The binder covers a largely helical patch on a dienelactone hydrolase domain-containing protein from Bacillales. Acidic and aliphatic side chains lie together along a helix, flanked by strands, loops and part of a second helix. The binder is a nanobody, and both chains are numbered sequentially rather than by an antibody convention.

Target: MKHFFHKSTDHPHTFVLLHGSGGRESDLLSVVGEIDVRQSVLGIRGSVRDHGGFRHFERQTDGKFDREEINQRTEEVLHVIEDYVQHNQVNRKHIHLLGYSNGANLAVNMILQQPELFSSALLFHPSHLYPEAERSDLSGMPIFMTSGSRDAITPPGEAYALRQQLETFGADVTVELTDHGHELTNKEVDIAASWWNKGLASH

Starting nanobody: QLQLVESGGGLVQAGGSMRLSCAASGSISQARLGWHRQAPGKQRELVAAIYEEFEYYDDSVKGRFTISRDNTKNTVYLQMNSLKVEDTAVYYCARSNGFRPGGAGYWGQGTQVTVSS

Co-folded model of the target and the binder:
């Protein structure tokens, strides 16, 4: 699985970057840079080609996602993260997910499968893809989530349904609604940065 | 209207080195800047990118190319070492426009790099 890694010299946290459809492993560098440029970054390239770029799992076929394929892609990324943690002697509790759209949806499955591996997550414009998920213990995991009020691809009802599910599993979810569509805005990234920095100060 | 102007391209022997420069007409602080290349008959591909302290390199150039920036000169650089014939391409400087997925918003005119065997 293609990835890149940037190691911080002085700071302990790592952001795992999961780009949106048509993107690649470097797409979210400016987003994470506005949030906290001091930390380490592990950028993941989705394994599925998607017109000029990549995605993390296949598009719907006949209105349905292939959950076995999504689980396989999740396991592949989890193995890359475990190898990274072992080879770089990273504190296992200092891994944070940062995902956009398709990448945010993969991040949710990663959290549901291995909640103990991640300390927090930032989910930009996710969908509610796993309504049948069995109970997971998220133990107060801080999760920041955004949605666009005019987003026709991932409508805000999806984000609120996902919030309800994750809160039922014990997560501490913050949802920020933008006055825009599916695109990432400067304002939501600034609010994500504030959320992240407040989280650092309260530890 | 941000302008990006590349310089430093030319002819070099395989194994040689070359430094590309990209002068921006405005501030490059807090912007993602990158170098892309387009070889004959191929699509333009991202080679390297920089956002403040974050550096990204495509696997084909990792360990040989170094991206850097000088905010006081509004200039981005690509140091290319151990050049291979496969590095022959037009090299473009690019700057992001917001957080749009998959794309730079502003492009330079390009500079030709030719690596001879």
């Amino acid at each position: 699985m293609k990835h890149f890694f940037h190691k911080s010299t002085d700071h302990p946290h790592t952001f795992v970057l999961l780009h949106g459809s048509g993107g690649r492993e470097s797409d979210l560098l400016s987003v994470v840079g506005e949030i906290d440029v001091r930390q380490s970054v592990l950028g993941i390239r989705g394994s599925v080609r998607d017109h000029g770029g990549f995605r993390h799992f296949e598009r719907q076929t006949d209105g349905k996602f292939d959950r076995e394929e999504i689980n396989q892609r999740t396991e592949e990324v989890l193995h890359v993260i475990e190898d990274y943690v072992q080879h770089n002697q990273v504190n296992r509790k200092h891994i944070h997910l940062l995902g956009y759209s398709n990448g945010a949806n993969l991040a949710v499955n990663m959290i549901l499968q291995q909640p103990e591996l991640f300390s927090s997550a930032l989910l930009f414009h996710p969908s509610h893809l796993y309504p049948e998920a069995e109970r997971s213990d998220l133990s107060g995991m801080p999760i920041f989530m955004t949605s666009g009020s005019r987003d026709a691809i991932t409508p805000p009802g999806e984000a609120y349904a996902l919030r309800q599910q994750l809160e039922t599993f014990g997560a501490d979810v913050t949802v920020e609604l933008t006055d825009h569509g599916h695109e990432l805005t400067n304002k939501e990234v600034d609010i994500a940065a504030s959320w992240w920095n407040k989280g650092l100060a309260s530890h | 209207q941000l302008q990006l102007v590349e310089s430093g391209g030319g002819l070099v022997q395989a194994g040689g080195s070359m430094r590309l420069s990209c002068a921006a007409s405005g501030s490059i602080s807090q912007a993602r800047l990158g170098w892309h290349r387009q070889a004959p008959g191929k699509q333009r591909e991202l080679v390297a990118a920089i956002y403040e302290e974050f550096e990204y390199y495509d696997d084909s150039v990792k360990g040989r190319f170094t991206i850097s920036r000088d905010n006081t000169k509004n200039t981005v650089y690509l140091q290319m070492n151990s050049l291979k014939v496969e590095d022959t391409a037009v090299y473009y400087c690019a700057r992001s426009n917001g957080f749009r997925p998959g794309g730079a918003g502003y492009w330079g005119q390009g500079t030709q790099v030719t690596v001879s065997s």

Every structure and outcome here is computed, and none rests on a binding measurement. At the start, the nanobody's CDR2 lays Tyr51, Phe54 and Tyr56 across the helix and its surroundings, while CDR3 sets Phe99 against both helices. Each design is made from, and compared with, the best so far, called the baseline.

## Design 1: position 101

Binding after the edit of proline 101 to glycine is predicted to be worse than that of the baseline. This CDR3 proline rests against the target's Tyr100, whereas the variant cannot be placed with confidence. Glycine removes the ring and loosens the backbone, and either could account for the loss. Proline stays.

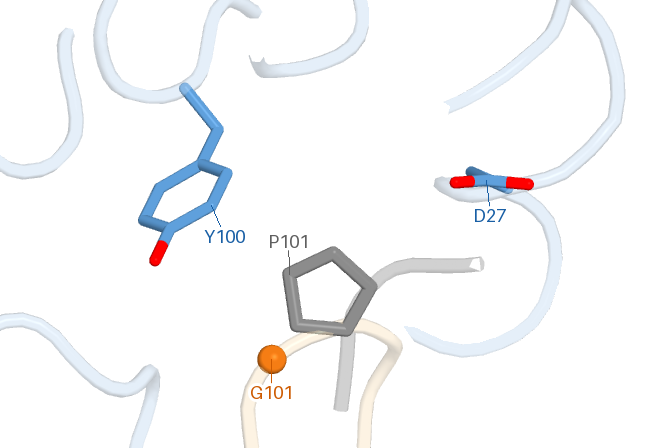
Proline 101 to glycine, with the old side chain gray, the new residue orange and target Asp27 and Tyr100 blue. Only one of the repeated predictions is pictured each time, with dashes for its possible hydrogen bonds; a bond that most other predictions lack is treated as absent in the text.

## Design 2: positions 30 and 51

After glutamine 30 to histidine and tyrosine 51 to phenylalanine, predicted binding is much weaker. Gln30 in CDR1 only grazes target Glu34, but Tyr51 hydrogen-bonds to it and also covers target Ser30 and Gly33. No reliable pose emerges, and both edits are dropped. The missing hydroxyl is a plausible cause, though histidine may contribute.

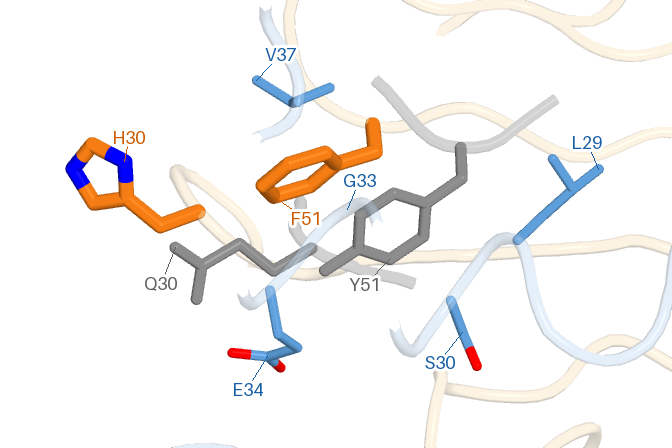
Tyrosine 51 to phenylalanine and glutamine 30 to histidine, near target Ser30, Gly33 and Glu34.

## Design 3: positions 56 and 102

The modelled effect of tyrosine 56 to serine with glycine 102 to arginine is to weaken binding greatly. Tyr56 lies against target Phe4, Glu25 and Ser26 and hydrogen-bonds to Arg24 and Glu25, while the backbone of Gly102 in CDR3 bonds to target Asp27. Serine may be too short, or arginine too bulky. The variant has no dependable placement and is set aside.

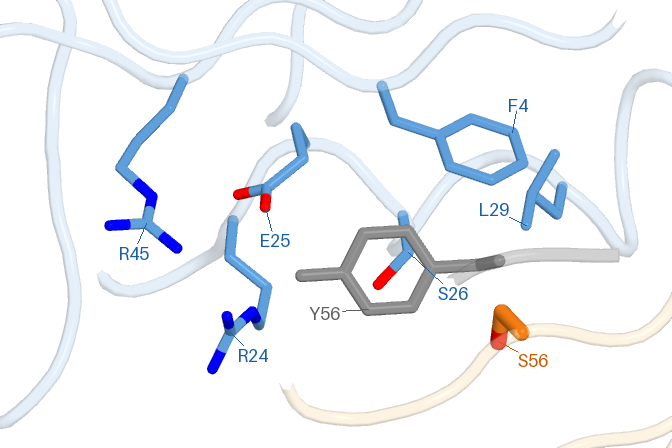
Tyrosine 56 to serine, beside target Phe4, Arg24, Glu25 and Ser26.

## Design 4: positions 30 and 56

With glutamine 30 to methionine and tyrosine 56 to arginine, computed affinity falls steeply. The pose becomes uncertain, and neither edit is kept. Since Gln30 hardly meets the target, suspicion falls on position 56, where a flexible cation replaces an aromatic ring near target Arg24.

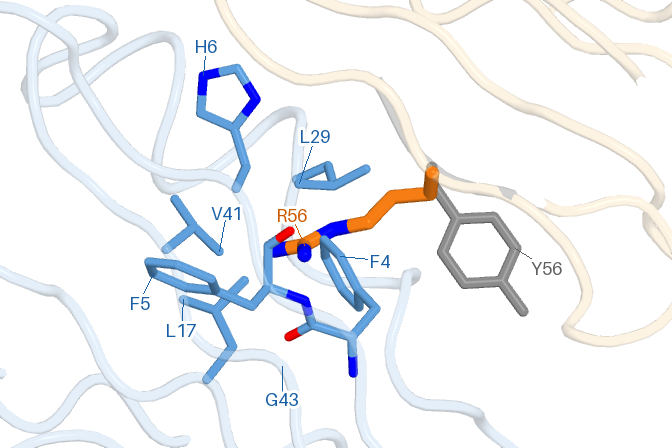
Tyrosine 56 to arginine, laid onto the baseline pose, with target Phe4, His6 and Leu29.

## Design 5: position 56

The tyrosine 56 to valine variant is expected to bind far more weakly than the baseline. It finds no convincing pose, and here the loss traces to a single edit. Valine is hydrophobic but lacks the reach, flat face and hydroxyl that probably let tyrosine span target Phe4 and the polar loop at Arg24 and Glu25. Tyrosine is retained.

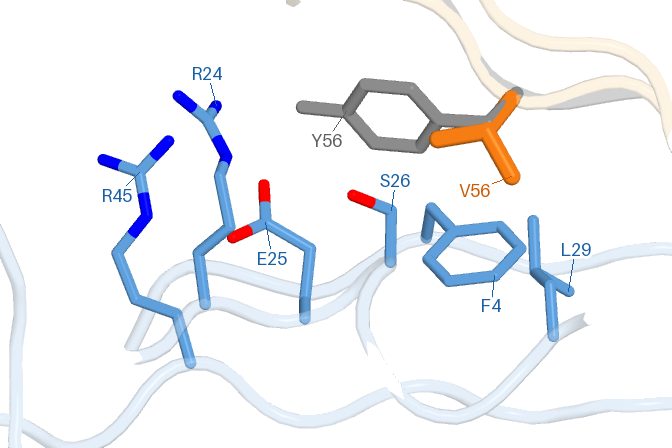
Tyrosine 56 to valine, laid onto the baseline pose, with target Phe4, Arg24 and Glu25.

## Design 6: positions 52 and 100

Upon glutamate 52 to lysine and arginine 100 to proline, the complex is predicted to form far more readily. Glu52 in CDR2 only brushes target Val37. Lysine packs against that valine, forms a salt bridge with target Glu34 and hydrogen-bonds to the backbone of Gly33. In CDR3, Arg100 has no steady partner, whereas proline rests on target Asp27. The binder's Glu53 also gains contact with Val37, while Gly102 loses its bond to Asp27.

Reversing a negative charge near Glu34 is an attractive explanation, but the edits are not tested separately. Both enter the baseline.

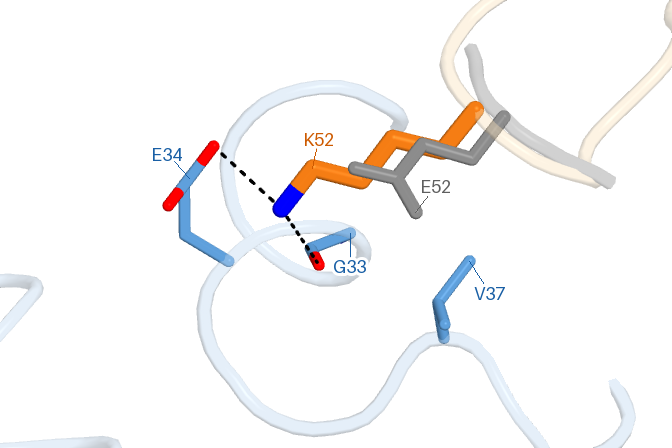
Glutamate 52 to lysine, with target Gly33, Glu34 and Val37.

## Design 7: position 100

Binding after proline 100 to methionine is computed to be about on par with that of the baseline. Methionine contacts target Glu183 instead of Asp27, which now meets the binder's Pro101 and regains its bond to Gly102. These exchanges may cancel, suggesting that the ring at 100 is dispensable. The baseline keeps proline.

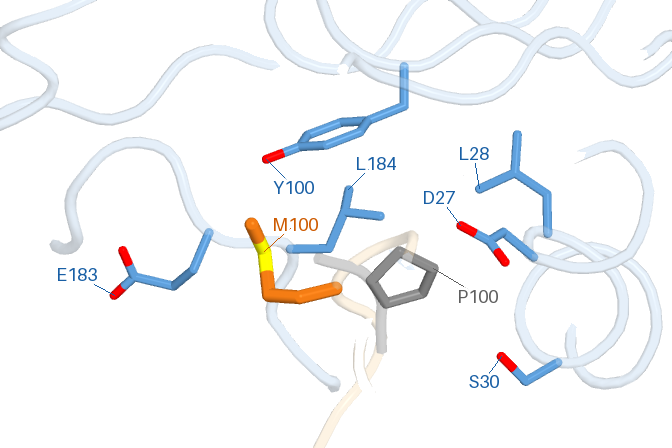
Proline 100 to methionine, with target Asp27, Tyr100 and Glu183.

## Design 8: positions 56 and 100

After tyrosine 56 to arginine and proline 100 to glycine, modelled binding is much weaker. Tyrosine's packing on target Phe4 and proline's on Asp27 give way to an uncertain pose, and the pair is discarded. Losing tyrosine could suffice, as design 5 suggests, so glycine's share is unknown.

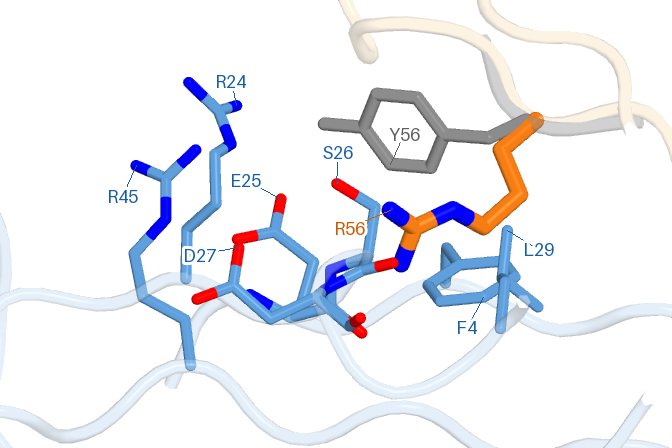
Tyrosine 56 to arginine, laid onto the baseline pose, with target Phe4, Arg24 and Asp27.

## Design 9: positions 30 and 51

What glutamine 30 to tyrosine and tyrosine 51 to asparagine are predicted to do is weaken binding severely. Asparagine can hydrogen-bond, but is probably too small to cover target Ser30 and Gly33 while reaching Glu34 as Tyr51 does. Added bulk at binder position 30 may also interfere. No trustworthy pose settles the question, and the baseline stands.

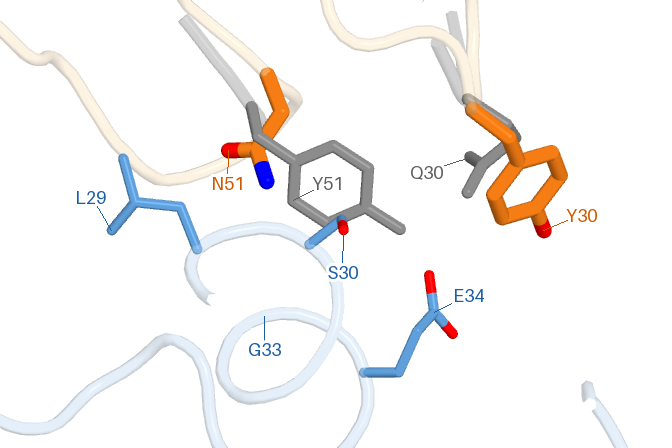
Tyrosine 51 to asparagine and glutamine 30 to tyrosine, with target Ser30, Gly33 and Glu34.

## Design 10: positions 52 and 99

With lysine 52 to serine and phenylalanine 99 to threonine, predicted affinity drops sharply. Phe99 nestles among target Ser30, Val31, Glu34, Leu184, Thr185, Asn186 and Val189. Threonine is unlikely to fill that space, and serine cannot reproduce lysine's salt bridge to Glu34. Either loss might explain why the variant has no clear pose. Neither edit is carried forward.

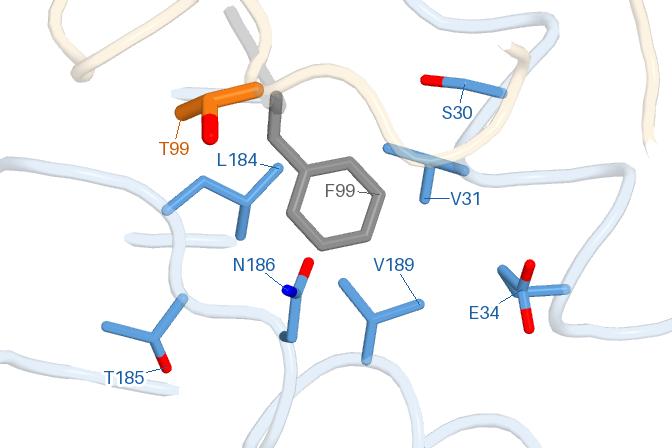
Phenylalanine 99 to threonine, among target Val31, Leu184, Asn186 and Val189.

## Design 11: positions 51 and 55

The variant with tyrosine 51 to leucine and glutamate 55 to methionine is expected to bind far more weakly than the baseline. Its placement is unresolved, and it is dropped. Glu55 in CDR2 scarcely reaches target Phe4 and His6, so the likelier cause is leucine, which offers neither a ring to the helix nor a side-chain hydrogen bond to target Glu34.

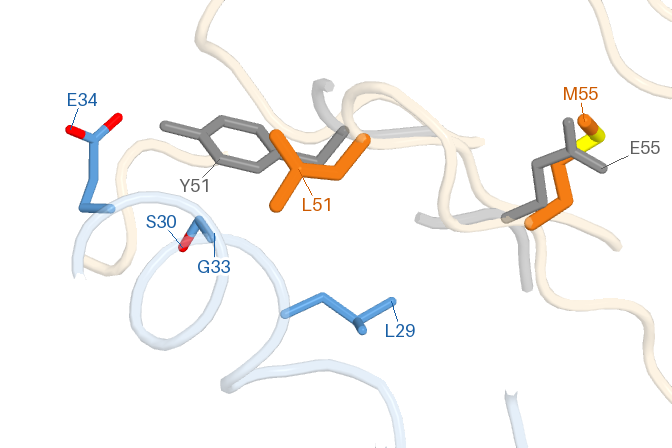
Tyrosine 51 to leucine and glutamate 55 to methionine, with target Leu29, Ser30, Gly33 and Glu34.

## Design 12: positions 55 and 56

Upon glutamate 55 to aspartate and tyrosine 56 to asparagine, the modelled complex forms far less readily. The first edit preserves charge at a marginal contact, whereas the second removes the ring from target Phe4 and probably matters more. No secure pose results, and the baseline is unchanged.

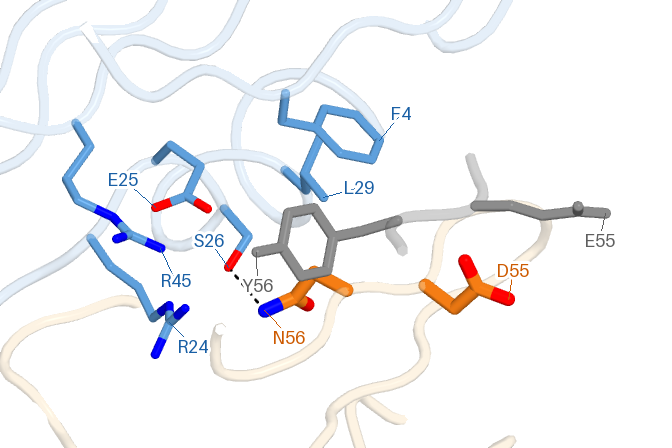
Tyrosine 56 to asparagine and glutamate 55 to aspartate, with target Phe4, Arg24 and Glu25.

## Design 13: positions 32 and 56

Binding after arginine 32 to lysine and tyrosine 56 to arginine is predicted to be far worse than that of the baseline. Arg32 in CDR1 hydrogen-bonds to the backbone of target Asp27, but the variant's pose is too doubtful to show what lysine does. Removing Tyr56 may again mask the other edit. Both are left behind.

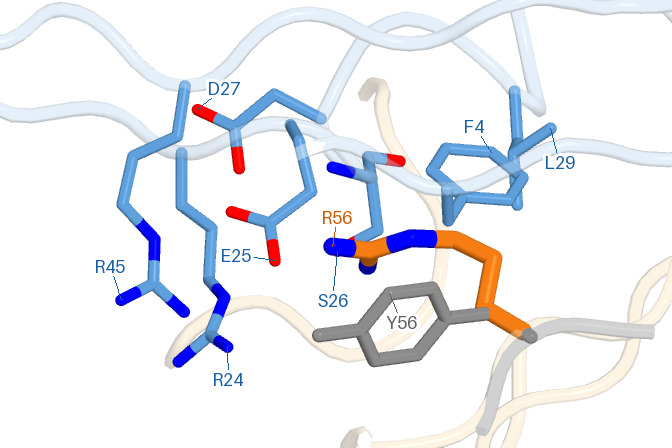
Tyrosine 56 to arginine, laid onto the baseline pose, with target Arg24, Glu25 and Ser26.

## Design 14: positions 53 and 54

After glutamate 53 to arginine and phenylalanine 54 to arginine, computed binding is much weaker. Glu53 leans on target Val37, and Phe54 occupies a mostly nonpolar patch of target His6, Leu29, Val32, Gly33, Val37 and Val41. Burying a charge there is probably costly, as may be placing two arginines beside the binder's Lys52. The variant lacks a reliable pose and is not kept.

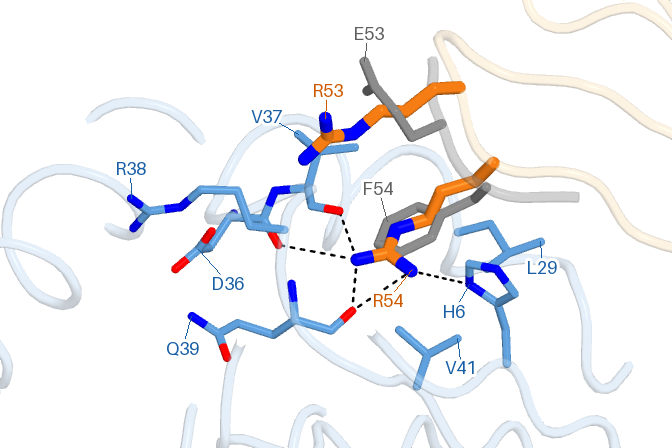
Phenylalanine 54 and glutamate 53 to arginine, with target His6, Leu29, Val37 and Val41.

## Design 15: position 32

The predicted effect of arginine 32 to threonine is to strengthen binding greatly. The bond to the backbone of target Asp27 disappears, and threonine merely grazes target Ser30, but the binder's Tyr51 gains packing against Leu29. These contacts hardly explain so large a gain. Perhaps a compact, neutral residue lets the surfaces settle together without the cost of confining a long, charged side chain. Thr32 joins the baseline.

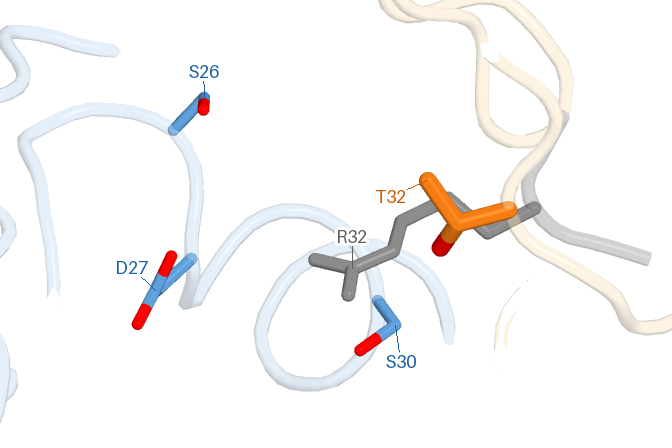
Arginine 32 to threonine, with target Ser26, Asp27 and Ser30.

## Design 16: positions 53 and 54

With glutamate 53 to valine and phenylalanine 54 to isoleucine, computed affinity rises. Valine only skims target His6 and Val37, while isoleucine keeps phenylalanine's partners except Gly33. The binder's Glu55 gains a backbone hydrogen bond to target His6, Pro100 reaches target Leu28, and Phe99 loses contact with Glu34. A branched aliphatic residue may suit the valine-rich patch, though removing the charge at 53 could also help. Both edits are adopted.

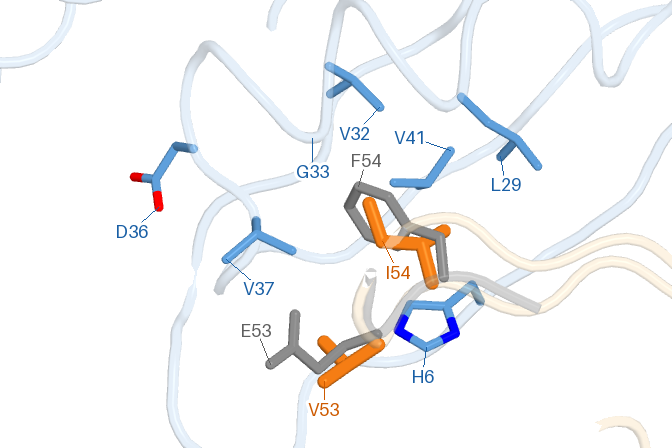
Phenylalanine 54 to isoleucine and glutamate 53 to valine, with target His6, Leu29, Val32, Val37 and Val41.

## Design 17: positions 97 and 102

The variant with asparagine 97 to aspartate and glycine 102 to asparagine is expected to bind more strongly than the baseline. Neither CDR3 position contacts the target steadily, before or after. However, the binder's Gly98 gains a backbone hydrogen bond to target Ser30, and Phe99 regains Glu34, suggesting an indirect effect through loop shape. Both edits are kept.

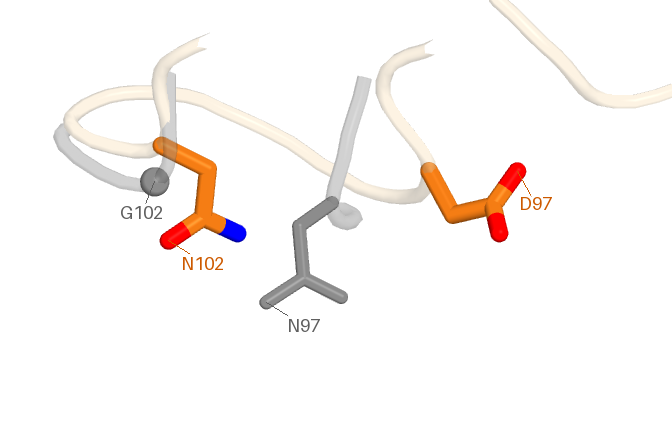
Glycine 102 to asparagine and asparagine 97 to aspartate, with no target residue close enough to draw.

## What the target favors

Design 17 is the best overall, with a confidently modelled interface and far better predicted binding than the start. It carries Thr32, Lys52, Val53, Ile54, Asp97, Pro100 and Asn102.

Final nanobody: QLQLVESGGGLVQAGGSMRLSCAASGSISQATLGWHRQAPGKQRELVAAIYKVIEYYDDSVKGRFTISRDNTKNTVYLQMNSLKVEDTAVYYCARSDGFPPNGAGYWGQGTQVTVSS

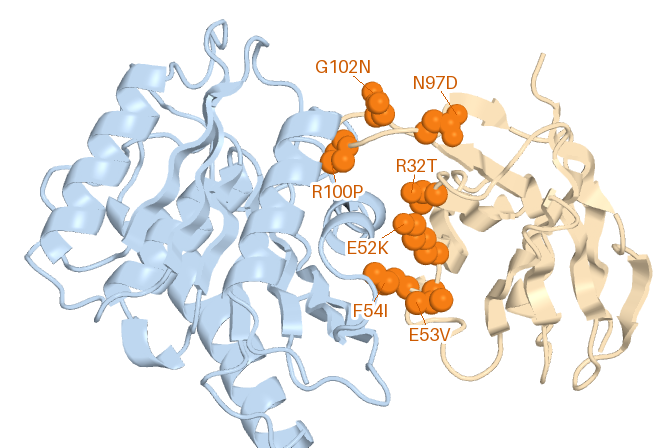
The whole final complex, with the target pale blue, the binder pale orange and the changed side chains as orange spheres.

The predictions favor an aromatic core in the binder: Tyr51 on the helix and bonded to target Glu34, Tyr56 spanning target Phe4 and the polar loop, and Phe99 against both helices. Only for Tyr56 does a single edit isolate the need. Around this core, the favored designs place a cation at 52 beside target Glu34 and a hydrophobic side chain at 54. In the framework, Leu46 meets target Arg24 and Asp59 pairs with target Lys2.

Binder position 32 favors small, neutral threonine over arginine, 100 accepts proline or methionine, and 101 prefers proline to glycine. The predictions argue against replacing either tyrosine and, on the evidence of paired edits, against shrinking Phe99 or putting a charge into the nonpolar patch beneath position 54.